Side chains at the interface of a nanobody and a TetR/AcrR regulator

The surface this nanobody covers is mostly helical, with loops at its edges, and mixes many acidic side chains with nonpolar ones. It belongs to a TetR/AcrR family transcriptional regulator from Acetobacteraceae.

Target sequence: MTGATSSDAIISAFWRVLADRGWHGVTMRGIAAEAGIPLAELRRSFDGPQAILAAHGRTVDAAVLEGTVDDPSASARDRLFDVLMRRLDALQPDRAGVVRLMHDLPTAPLLALQLSTQMLPSMAWMLEAAGLDATGPSGLLRAKGLGTVWLAGLRAWEKDESADLSATMAALDRALDRADRIARMFGFAPREPAAASAGHTSPIETLDESGAAADPV

Starting nanobody: QWQLVESGGGLVQAGGSLRLSCTASGFLLSRYFTGWYRQTAGNEREWVAFIGFSYTPEYADSVKGRFTISRDNAKNTVYLQMNSLKPEDTAVYYCAAKKWNLDPDERGEKTYWGQGTPVTVSS

All structures and changes in binding here are computed predictions, not measurements. Residues are numbered sequentially along each chain, without an antibody scheme. Each step alters the current lead, the best nanobody so far, beginning with the starting design.

True or false: the F53E, T56R variant would outperform the starting design.

Prediction: False, it would fall far short. In the starting binder, CDR2 residue F53 rests against target M85, R86 and D89, while T56 hydrogen-bonds to the D89 backbone. The variant cannot be placed reliably, so neither new charge can be singled out.

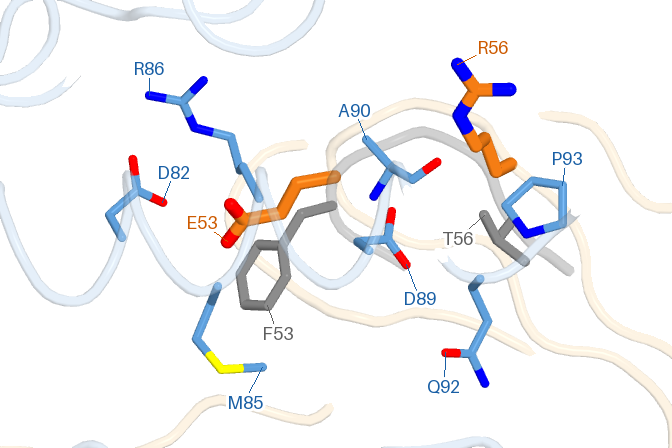
F53E and T56R near target M85, R86, D89 and Q92, with old side chains gray, new ones orange and target residues blue. Dashes in these pictures mark polar contacts in a single prediction; some don't hold up in repeat predictions, and the text doesn't count them.

Is the S54N, R107F variant a poorer binder than the current lead?

Prediction: Yes, much poorer. Binder S54 hydrogen-bonds to the backbone of target R86, and R107 in CDR3 forms salt bridges with target D173 and D177. Phenylalanine cannot form those bridges, but with two substitutions and an uncertain pose, the cause stays open.

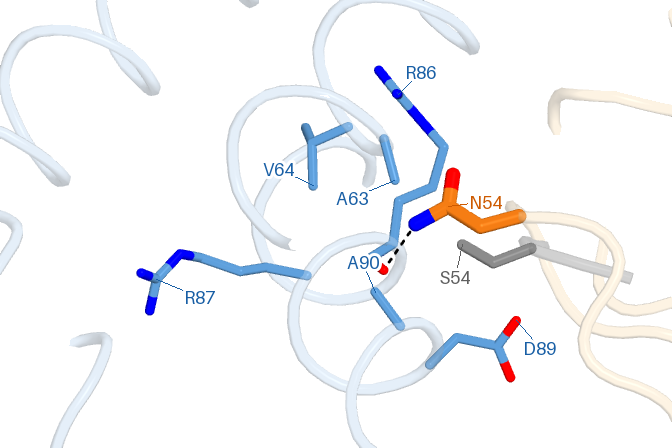
S54N beside target R86, D89 and A90.

Is this binder improved by F33V with E109M?

Prediction: It appears so, greatly, and this variant becomes the current lead. In CDR1, F33 lay against target D164, whereas V33 only grazes target M169. In CDR3, E109 held a negative charge near D164, whereas M109 fits against target D164, S166 and M169. Relief of repulsion is a plausible reason, though the substitutions are not tested separately.

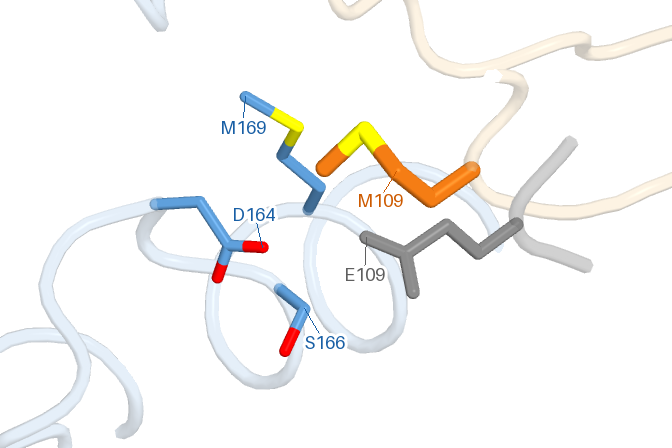
E109M beside target D164, S166 and M169.

Is Y55G deleterious to binding?

Prediction: No, it is advantageous and is carried forward. Y55 in CDR2 hardly reached target D89, but G55 hydrogen-bonds to it through its backbone. Binder F53 and T56 gain backbone hydrogen bonds to target R86 and D89, respectively. Glycine's flexibility may let the loop settle against the helix.

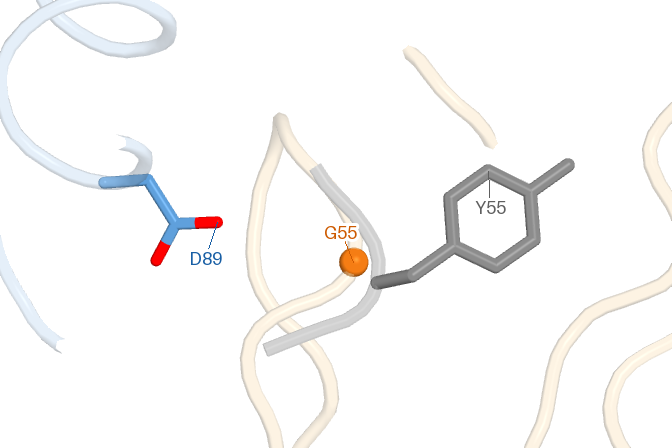
Y55G beside target D89.

True or false: M109Y would bind better than the current lead.

Prediction: False, it would bind far worse. Binder Y109 keeps methionine's contacts with target S166 and M169 and adds a hydrogen bond to the D164 backbone. However, the binder shifts, bringing its R31 near the like charge of target R86. The rigid ring may fit less easily than flexible methionine.

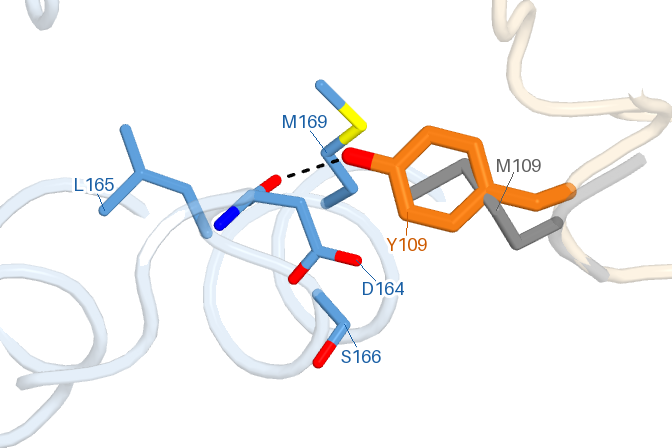
M109Y beside target D164, S166 and M169.

Does V33N make a poorer binder?

Prediction: Yes, by a wide margin. In the current lead, V33 sits against target D164, while asparagine only skims A163 and D164. Binder F53 and G55 also lose backbone hydrogen bonds to the target, suggesting that a polar group here unsettles CDR2.

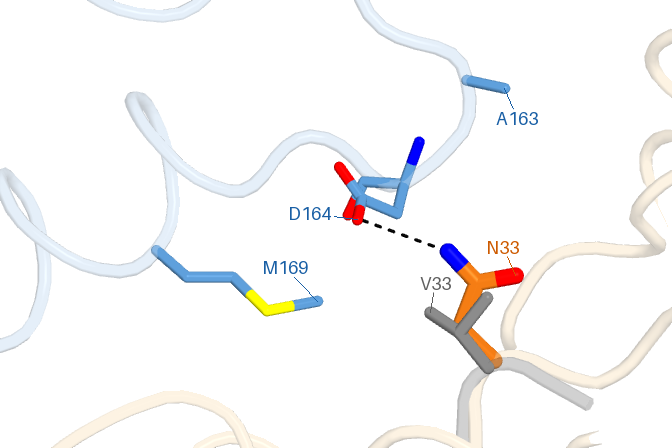
V33N near target A163, D164 and M169.

Is the binder improved by F50L?

Prediction: It appears not; binding is about the same, and F50 stays. Either side chain at this CDR2 position covers target A163 and D164, although the pose moves. The aromatic ring seems dispensable.

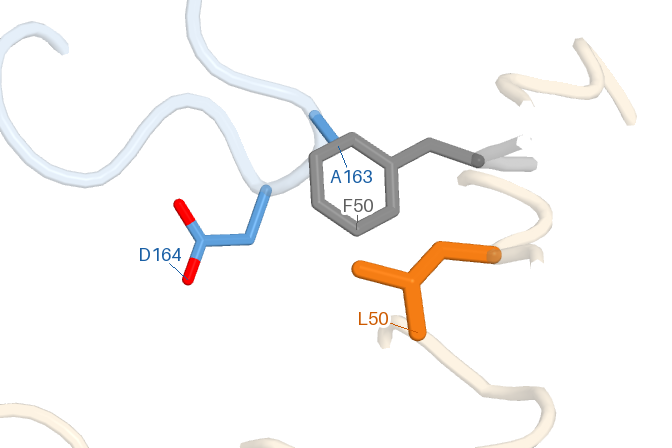
F50L beside target A163 and D164.

Is G55P with L102I deleterious?

Prediction: Yes, severely. Binder G55 bonds to target D89 through its backbone, and L102 in CDR3 nestles among target R77, D78, F81 and D173. Proline restricts the backbone and lacks an amide hydrogen, while isoleucine branches earlier than leucine. Either could matter, and no dependable pose emerges to explain the loss.

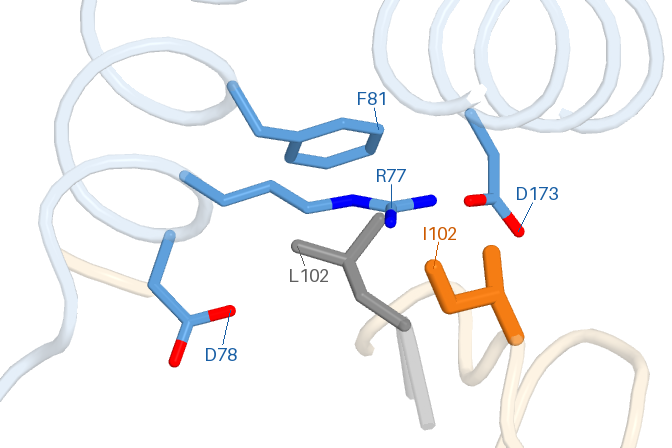
L102I near target R77, D78, F81 and D173, with the variant laid onto the earlier design's pose.

True or false: V33P with E58D would outperform the current lead.

Prediction: False, it would do far worse. Binder P33 loses valine's contact with target D164. In CDR2, E58 hydrogen-bonded to target Q92, while the shorter D58 merely brushes target A163. The binder also moves, and the blame cannot be divided between the substitutions.

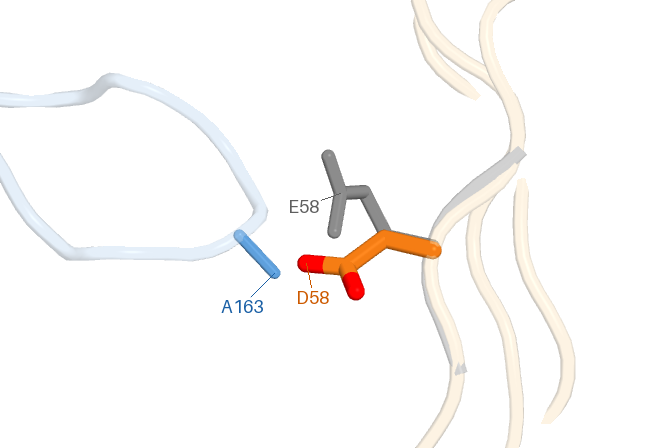
E58D near target A163, with the old binder laid onto the new pose.

Is the R31Y variant a poorer binder?

Prediction: Yes, poorer. R31 in CDR1 forms a salt bridge with target D71. Tyrosine instead touches target V69 and R86 and hydrogen-bonds to the V69 backbone, which apparently does not repay the lost charge pair.

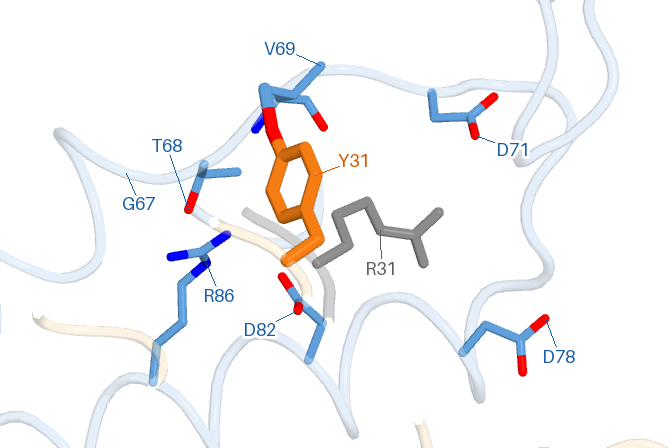
R31Y near target V69, D71 and R86.

Does F53I improve the binder?

Prediction: It appears not; binding worsens. Binder F53 spans target M85, R86 and M169, but isoleucine reaches only R86. The pose changes, and binder R31 loses its bridge to target D71. The broad ring probably helps seat the nanobody.

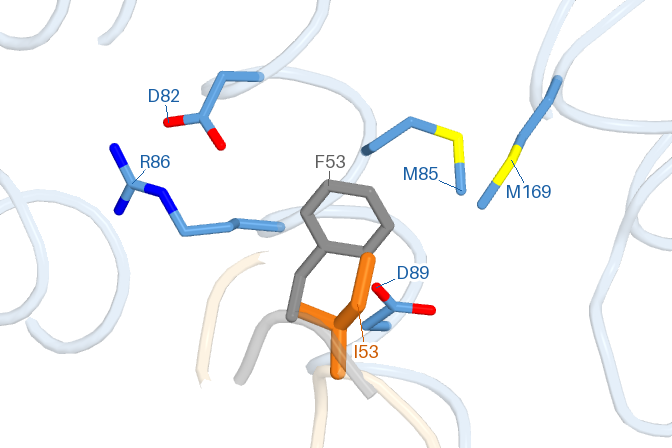
F53I beside target M85, R86 and M169.

Is K98Y deleterious to binding?

Prediction: Yes, strongly. K98 in CDR3 pairs with the negative charge of target D164, while tyrosine finds no lasting contact. Binder V33 and F50 also lose touch with D164, so the salt bridge may hold this patch together.

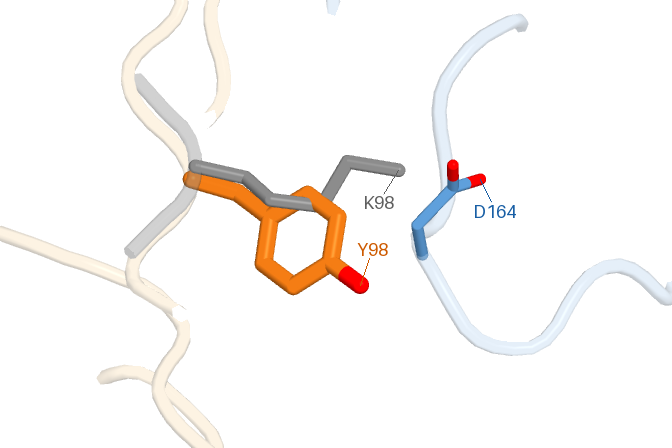
K98Y near target D164.

True or false: G55A would outperform the current lead.

Prediction: False, it would underperform. Alanine loses glycine's backbone hydrogen bond to target D89. The binder shifts, and its F53 and T56 each lose a backbone hydrogen bond too. Even a methyl group seems to disturb the loop shape that glycine allows.

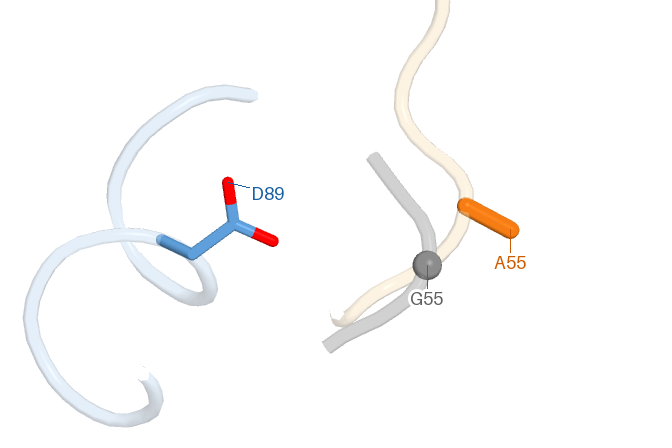
G55A beside target D89.

Is the G52N, S54R variant a poorer binder?

Prediction: Yes, poorer. Binder N52 hydrogen-bonds to target D89, which glycine scarcely met. R54 reaches target A63 but gives up serine's bond to the R86 backbone. The pose moves, and binder F53 and T56 lose hydrogen bonds. These losses may outweigh the gains, though neither substitution is isolated.

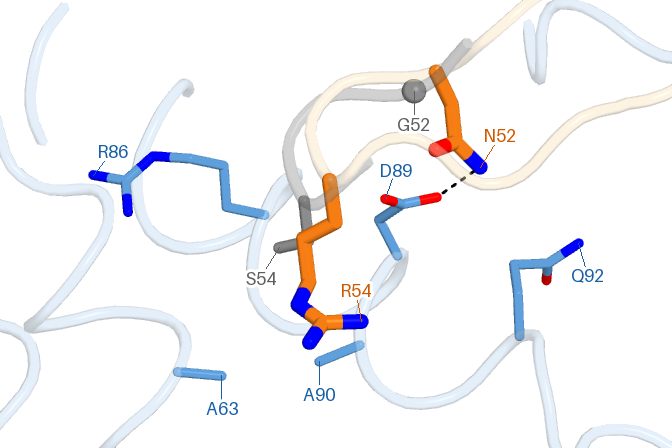
G52N and S54R near target A63, R86, D89 and A90.

Is this binder improved by S54L?

Prediction: It appears so, and the substitution is kept. Leucine gives up serine's hydrogen bond to the target R86 backbone but extends the packing from D89 and A90 to A63 and R86. As the binder shifts, its K99 meets target F81 and forms a salt bridge with D82. These gains seem to outweigh several lost contacts, including that of binder V33 with target D164.

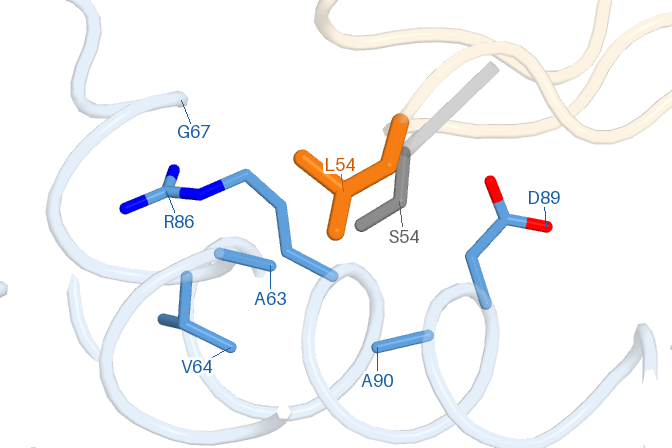
S54L beside target A63, R86, D89 and A90.

The best design overall carries F33V, S54L, Y55G and E109M, and is predicted to bind far better than the start, with a confidently modelled interface.

Final nanobody: QWQLVESGGGLVQAGGSLRLSCTASGFLLSRYVTGWYRQTAGNEREWVAFIGFLGTPEYADSVKGRFTISRDNAKNTVYLQMNSLKPEDTAVYYCAAKKWNLDPDERGMKTYWGQGTPVTVSS

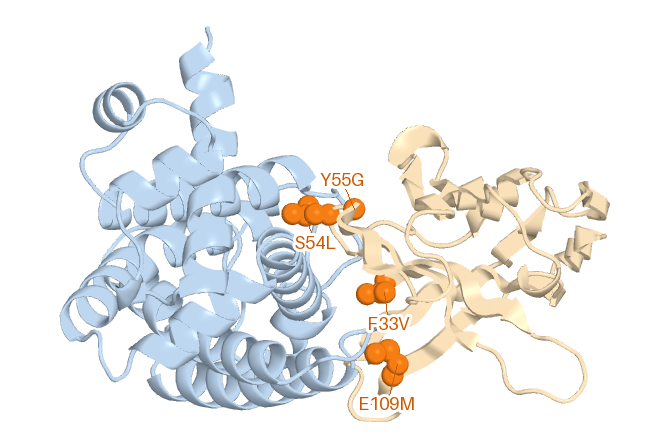
The final complex, with the target pale blue, the binder pale orange and side chains that differ from the start as orange spheres.

What does this target want from a binder? Along its helix from M85 to A90, the predictions favor a CDR2 with aromatic F53, nonpolar L54 and flexible G55, whose backbones all bond to target D89. They favor positive binder residues facing acids, with R31 at target D71 and K98 at target D164. Binder W100, L102 and R107 contact the region around target F81 and D173, though none is tested alone.

Near target D164, the predictions favor binder V33 and M109 together and accept phenylalanine or leucine at 50. They argue against asparagine at 33, tyrosine at 109, a side chain at 55, and trading the salt bridges at 31 or 98 for aromatic rings.